Designing a nanobody against a pyrroline-5-carboxylate reductase domain protein

The target is an alphaproteobacterial protein containing a pyrroline-5-carboxylate reductase dimerisation domain, and the sequence used may be only part of it. The site lies near the start of the chain, where a short strand and its flanking loops sit beside helices. The binder is a nanobody of 118 residues with three variable loops, CDR1, CDR2 and CDR3.

Target sequence: MSQHAQIVRAMPNTPAAVMRGITVYVPNGNVPKQQAGVCGELLSSVGESVSIDDEGLMDAVTAVSGSGPAYVFLVIEAMAKAGIMSGLPPELAMRLARATVSGSGELARLSEETADQLRINVTSPGGTTAAALNVLMSDDGIQPIFDEAIKAAAKRSKELAG

Starting nanobody: EVQLVESGGGLVQPGGSLRLSCAASGYTVSDWITGWYRQAPGKGREFVAAISWLGGTNYADSVKGRFTISRDNSKNTVYLQMNSLRAEDTAVYYCAAADLSSYVTSYWGQGTQVTVSS

Folding the sequences together gives this model.
Amino acid sequence: MSQHAQIVRAMPNTPAAVMRGITVYVPNGNVPKQQAGVCGELLSSVGESVSIDDEGLMDAVTAVSGSGPAYVFLVIEAMAKAGIMSGLPPELAMRLARATVSGSGELARLSEETADQLRINVTSPGGTTAAALNVLMSDDGIQPIFDEAIKAAAKRSKELAG
Amino acid sequence: EVQLVESGGGLVQPGGSLRLSCAASGYTVSDWITGWYRQAPGKGREFVAAISWLGGTNYADSVKGRFTISRDNSKNTVYLQMNSLRAEDTAVYYCAAADLSSYVTSYWGQGTQVTVSS
């Protein structure tokens, strides 16, 4: 009769609660590879799991997937608020924003295509999506904001680990 | 100390049913993930089913529609109801649990034998 305990440093995220999480883990040098693999299989039961060798990456991992659900919820808020400013009733604006983000996330999860290809697929030349993307993809758009947000989150994660 | 004790295994004919129990101590089953794994002779251990702390469930394709994972929080016990059993389900079934935190330790029971045979 045996019971086994294995210790693996991990960074899960809150969508694991609905079986849609991603957990990044680092086997430490004192945990045999086989035991680390068994721990990874258990982590995969609530979503995806990814093993990495470089513990120095865990602050960046935290900034992306650990804090990331909050960024997604903020996108839902922003879409709804902008929709209200364009004339939508508040209840409808939020329903549209939640359903769109949820459905697009599921499409991204199920599709074999890259995120940029999925974006291109829903963008007709000269259409409404193209007009919005010109704003979002500009030099003052979403990329430099995310660069700074991820940098700040990773820096804070490093400070909290000491 | 975290402990997991499986029970409910036995010999059953094809098409029959069994319910496995995983009695847990040292943690609260509604706070952790708990899963079932199995290992047939000469084969690797494979995932069967899992239940999250919020009651979400996941199943291996080979058992979907036939097996159901559930829990009884008042008894601190996780169950695996196995219906429509087949010879290929013959294995030692293990219960496993983990807390999803910054450091994950997994705990495993000793296993219970399920044999599906005419």

Residues are numbered sequentially along each chain, without an antibody numbering scheme. All structures here come from a model, and every effect on binding is predicted from those structures rather than measured. Mutations are always in the nanobody, and each design is built on, and compared with, the best design so far. At the outset that is the starting nanobody, which the model cannot place on the target with confidence.

The first design, S52K + S106V + Y107L, is predicted to diminish binding. It puts a positive charge in CDR2 and two aliphatic side chains in CDR3. There is no reliable pose before or after, so contacts cannot explain the loss.

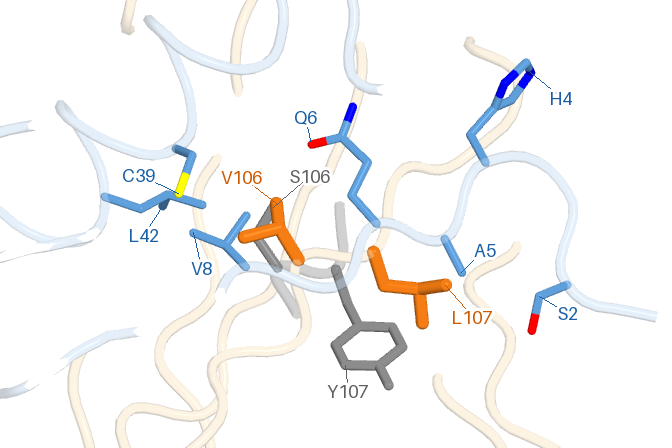
S106V and Y107L near target Q6, V8 and C39, with old side chains in gray, new ones in orange and target residues in blue. The close-ups each come from a single predicted structure, whose polar contacts are dashed; some don't hold up in repeat predictions, and the text doesn't count them.

L54F + S101L is also predicted to diminish binding. Both mutations add hydrophobic bulk, in CDR2 and CDR3 respectively. Such bulk generally helps when it has a surface to fit against, but the placement remains too uncertain to identify one.

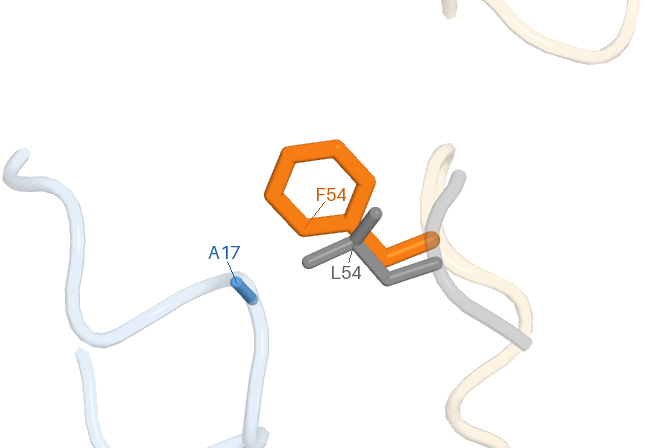
L54F beside target A17.

With S101F alone, predicted binding again falls. An aromatic ring replaces a small polar side chain in CDR3 without settling the nanobody into a pose. The starting sequence remains the best design so far.

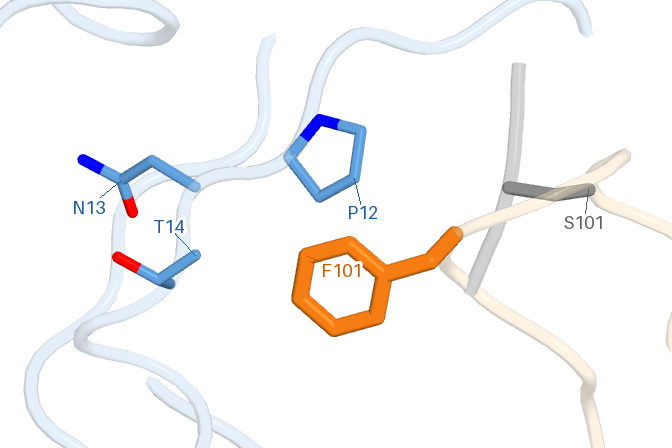
S101F near target P12, N13 and T14.

G56F + Y107L is predicted to boost binding, and a credible pose appears. In CDR2, F56 packs against target V18, while L107 in CDR3 only grazes target Q3, H4 and A5. Glycine has no side chain to offer a valine, so the new hydrophobic contact is a plausible source of the gain, although neither mutation is tested alone. Both are carried forward.

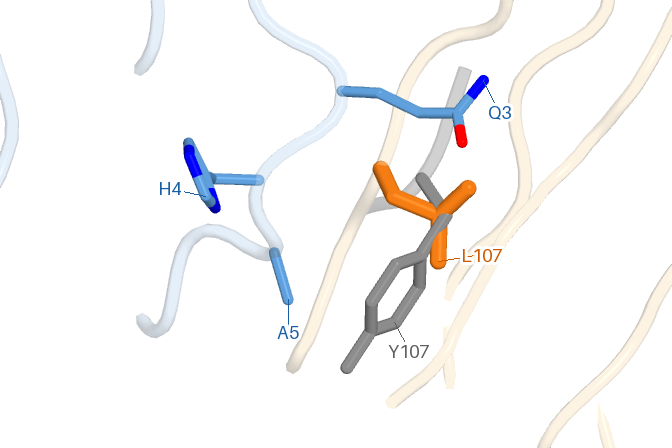
Y107L beside target Q3, H4 and A5.

S101I is predicted to diminish binding. The serine lightly touches target A10 and P12, and with isoleucine the pose becomes uncertain again. Leucine and phenylalanine here also belong to designs that fare worse, suggesting that this position has little use for a large hydrophobic group.

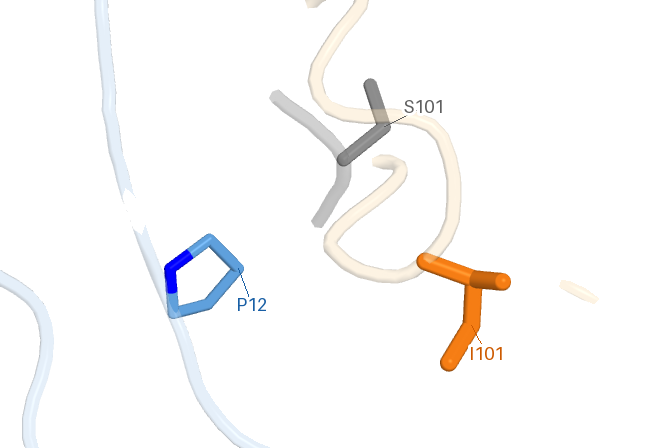
S101I beside target P12.

S101E, at the same position, leaves predicted binding about the same. Glutamate brushes target A10 and P12 just as serine does. Length alone is therefore unlikely to be the problem here, and a flexible polar side chain may simply turn toward water. Serine stays.

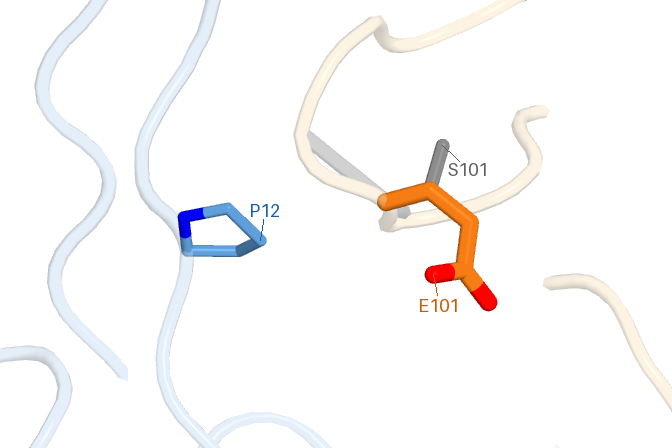
S101E beside target P12.

L54G + S102N + V104F is predicted to diminish binding sharply. Beforehand, L54 rests on target A17, S102 makes a backbone hydrogen bond with target A10, and V104 makes one with target V8 while packing against A10 and L43. These backbone bonds suggest that CDR3 lies along the target's strand much as another strand would. After the mutations no dependable pose remains. Phenylalanine may be too large for the valine's space, but the other two changes could also be responsible.

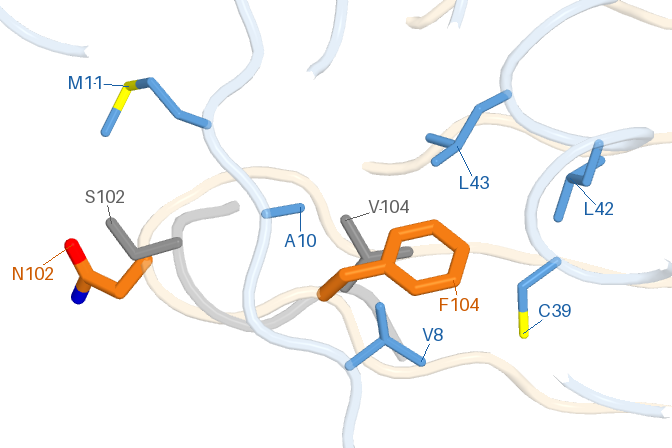
V104F and S102N near target V8, A10, M11 and L43.

S106Y is predicted to boost binding. Serine contributes only a backbone hydrogen bond with target Q6. Tyrosine keeps that bond and lays its ring against target Q6, V8 and C39, reaching from the strand to the neighboring helix. Nearby, nanobody V104 trades contact with target L43 for V8, and nanobody L4 loses a hydrogen bond to target Q3. Covering a largely nonpolar patch while preserving the backbone pairing probably explains the gain, and this becomes the best design so far.

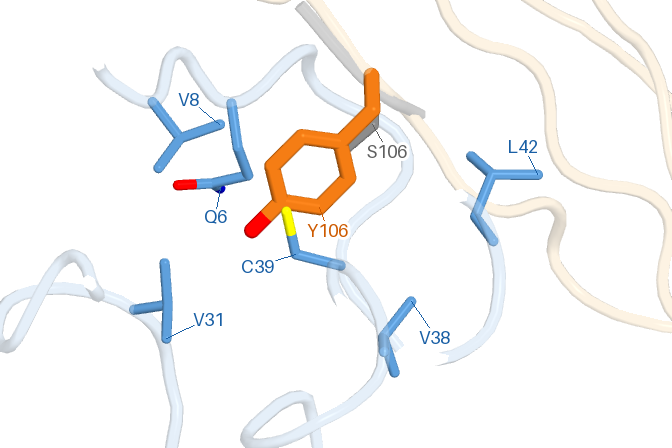
S106Y among target Q6, V8, V38, C39 and L42.

For S52Y + L54R + F56Q, the prediction is a large loss of binding. All three positions belong to CDR2. S52 had hydrogen bonded to the backbone of target A17 and packed against A17 and M19, while L54 lay on A17 and F56 on V18. The model now cannot place the nanobody reliably. A tyrosine may crowd the serine's close approach, and glutamine is a less natural partner for valine, but the effects cannot be separated.

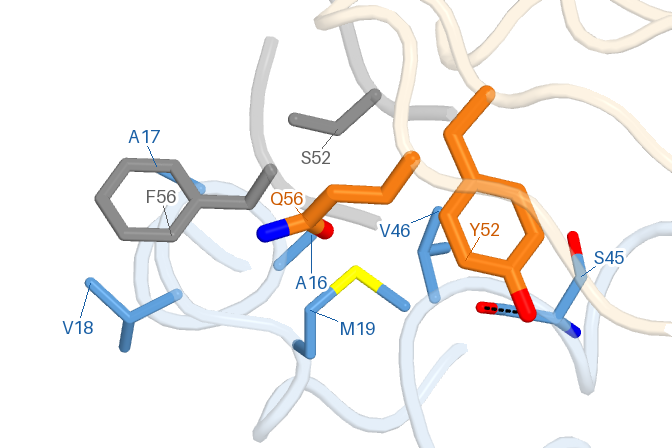
S52Y and F56Q near target A17, V18 and M19.

T105I is predicted to diminish binding. In CDR3, the threonine skims target A5, Q6 and I7. Isoleucine packs more fully on I7, and nanobody V104 regains target L43. These contacts do not account for the result, a reminder that added packing need not improve a design.

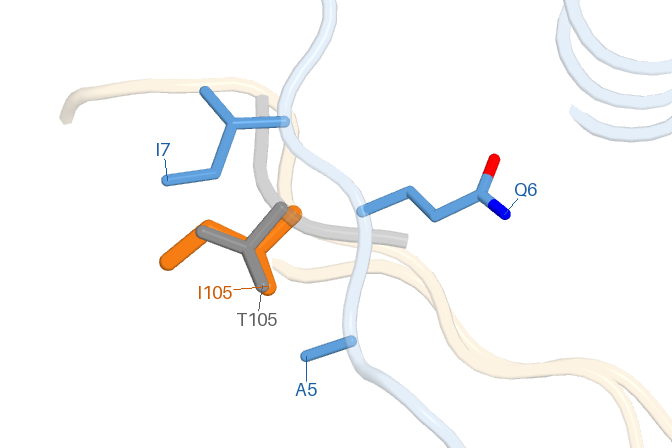
T105I beside target A5, Q6 and I7.

L54K + S102P + Y103D is predicted to boost binding. K54 keeps the leucine's contact with target A17. In CDR3, P102 packs against target M11, and the backbone hydrogen bond with target A10 passes from position 102 to 103. D103 gives up the tyrosine's contact with target I7 but stays against R9, and nanobody V104 gains target P12. Proline may stiffen the loop in a useful shape, and aspartate may suit the positive arginine, though no salt bridge is seen. The gain belongs to the set, and all three are carried forward.

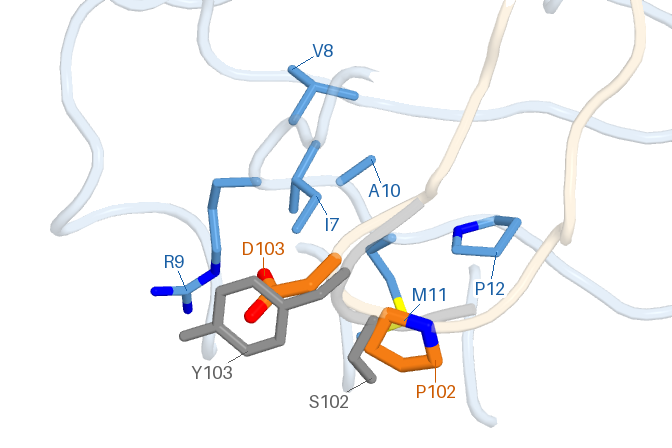
Y103D and S102P along target I7, R9, A10, M11 and P12.

W53F + P102Y is predicted to diminish binding. In CDR2, the tryptophan covers target A16 and A17, whereas phenylalanine reaches only A17. Y102 still touches target M11, and contact with target M19 passes from nanobody N58 to F56. The smaller ring at 53, the loss of proline's rigidity, or both could be the cause.

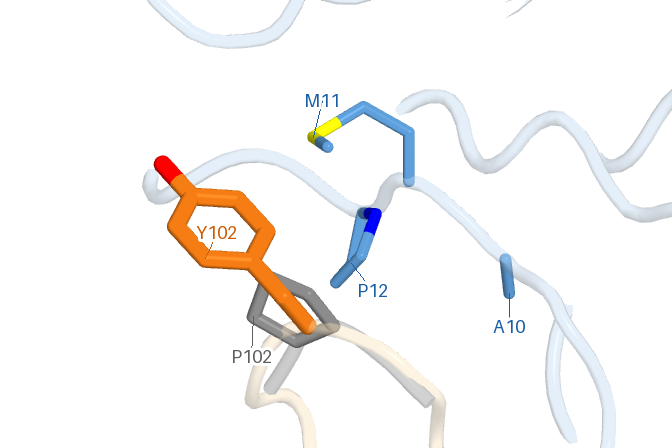
P102Y near target A10, M11 and P12.

On its own, W53I is predicted to diminish binding greatly. Isoleucine, like phenylalanine, keeps target A17 and loses A16. Alanines leave a helix surface fairly flat, and the broad tryptophan ring probably covers it better than a compact, branched side chain can. Since the phenylalanine design loses the same contact at less cost, aromatic shape may matter too.

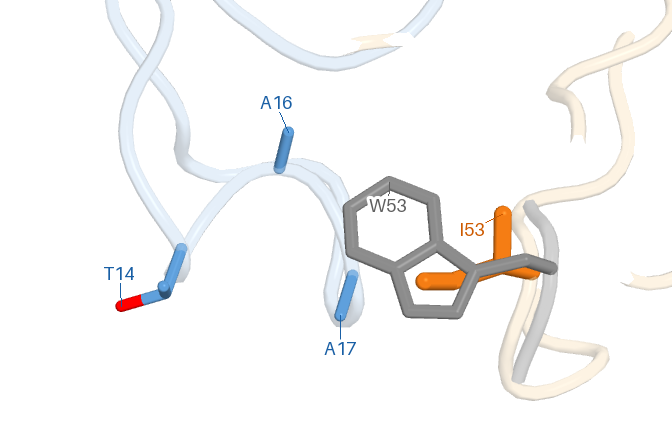
W53I near target T14, A16 and A17.

T105I + Y106M brings a steep drop in predicted binding. I105 now only grazes target Q6 and I7. In the best design so far, Y106 also packs on target L42 and hydrogen bonds to the backbone of target Q35. Methionine keeps the backbone bond with Q6, touches V8, C39 and L42, and adds L43, but loses the Q35 bond and the packing on Q6. Nanobody V104 also loses its packing on target V8. T105I was already unfavorable in an earlier background, so the missing tyrosine may explain only part of the drop.

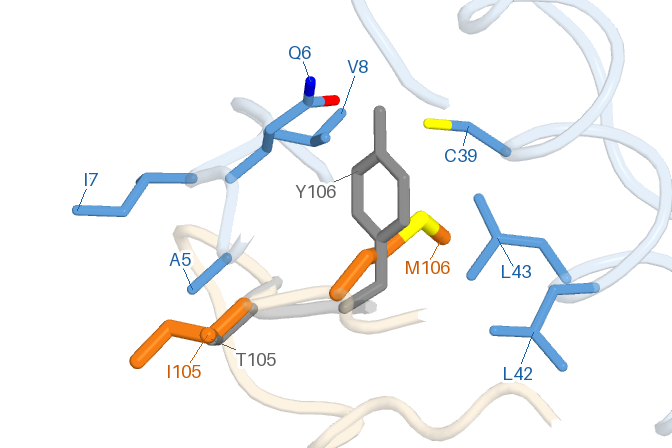
Y106M and T105I near target Q6, I7, V8, C39 and L42.

I33N + I51F is predicted to diminish binding. I33 in CDR1 packs against L42 and V46 on a target helix, while asparagine only brushes S45 and V46. Position 51 in CDR2 hardly touches target M19 with either side chain. Several hydrogen bonds shift or appear, but nanobody R45 loses its salt bridge with target E41, and nanobody A98 leaves target L42. Putting a polar group against this hydrophobic helix face is the likelier cause, though it is not isolated.

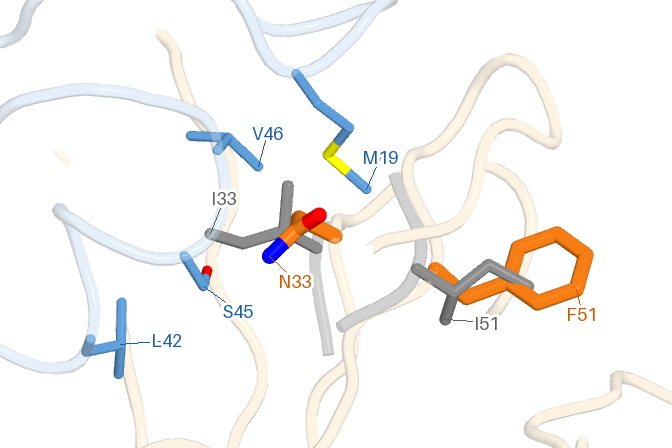
I33N and I51F near target M19, L42, S45 and V46.

S101G + D103Y + Y106L is predicted to diminish binding substantially. G101 stays at the margin of target A10 and P12. Y103 regains target I7, and the backbone bond with A10 moves to nanobody P102, which loses target M11. L106 retains only target C39, with neither of the tyrosine's hydrogen bonds, and nanobody V104 loses target P12. A few new contacts elsewhere apparently cannot make up for this loosening of CDR3.

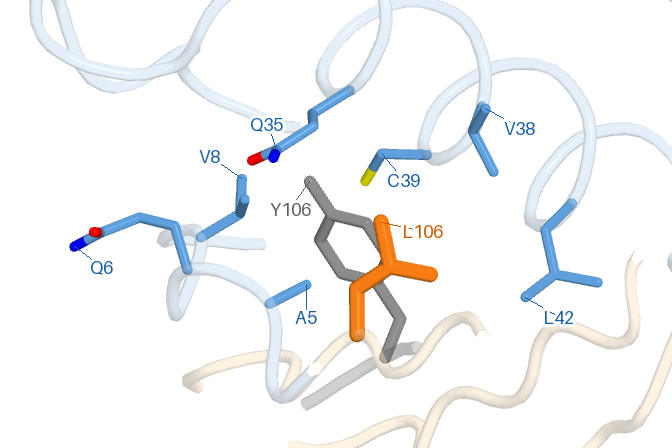
Y106L among target Q6, V8, Q35, C39 and L42.

F56Y makes no appreciable difference to predicted binding. The ring still packs on target V18 and now touches A17, while nanobody I33 loses target L42. The added hydroxyl makes no hydrogen bond to the target, consistent with the ring doing the work in both cases. Phenylalanine is retained.

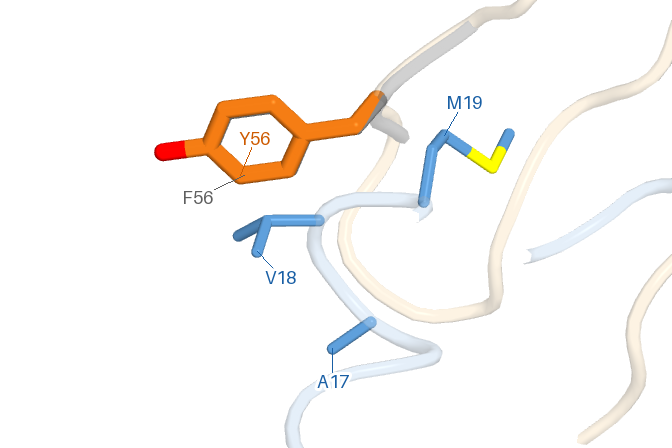
F56Y beside target A17, V18 and M19.

D103S + Y106G is predicted to diminish binding severely. S103 only skims target I7 and V8, without the aspartate's packing on R9 or its backbone bond with A10. G106 keeps the backbone bond with target Q6 but has no side chain to cover V8, C39 and L42. Nanobody I33, S52 and P102 each lose a contact as well. The backbone bond at 106 seems insufficient without the side chains that support the loop.

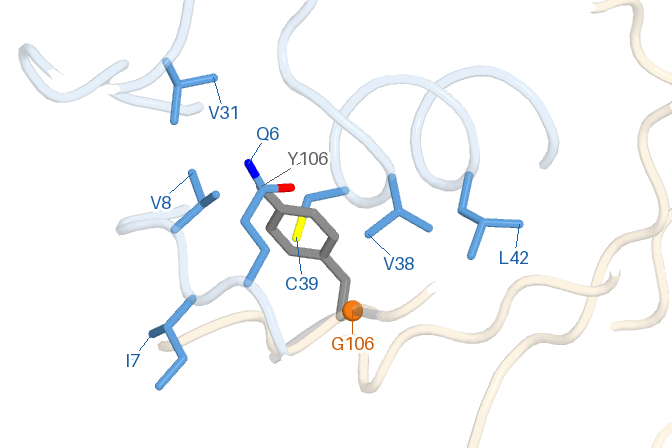
Y106G near target Q6, V8, C39 and L42.

The best design overall carries L54K + G56F + S102P + Y103D + S106Y + Y107L. It is predicted to bind far better than the starting nanobody, and its interface is modelled with confidence.

Final nanobody: EVQLVESGGGLVQPGGSLRLSCAASGYTVSDWITGWYRQAPGKGREFVAAISWKGFTNYADSVKGRFTISRDNSKNTVYLQMNSLRAEDTAVYYCAAADLSPDVTYLWGQGTQVTVSS

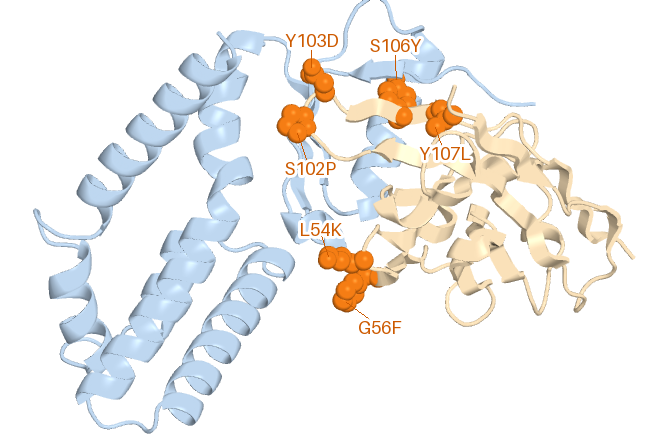
The final complex, with the target in pale blue, the nanobody in pale orange and the side chains that differ from the start as orange spheres.

Taken together, the predictions favor a CDR3 that runs along the target's strand and the loop after it, with nanobody positions 103, 104 and 106 making backbone hydrogen bonds to target A10, V8 and Q6. The clearest side-chain preference is tyrosine at 106, whose ring covers target V8, C39 and L42 while its hydroxyl can reach the backbone of Q35. Valine fits at 104, and proline at 102 with aspartate at 103 is favored as part of a set, facing target M11 and R9.

Around target A16 to M19, the predictions favor a CDR2 with tryptophan at 53 and either phenylalanine or tyrosine at 56, alongside a small serine at 52 that bonds to the target's backbone. Lysine is accommodated at 54. Against target L42 and V46, they favor a hydrophobic residue such as isoleucine at nanobody position 33. The framework also takes part, with nanobody Y37 against target E41 and L42 and nanobody R45 pairing with E41, although these positions are never mutated.

The changes to avoid, by these predictions, are large hydrophobic side chains at 101, isoleucine at 105, and smaller replacements for W53 or Y106. The favored binder keeps its backbone paired with the target's strand and places aromatic rings where there is nonpolar surface for them to cover.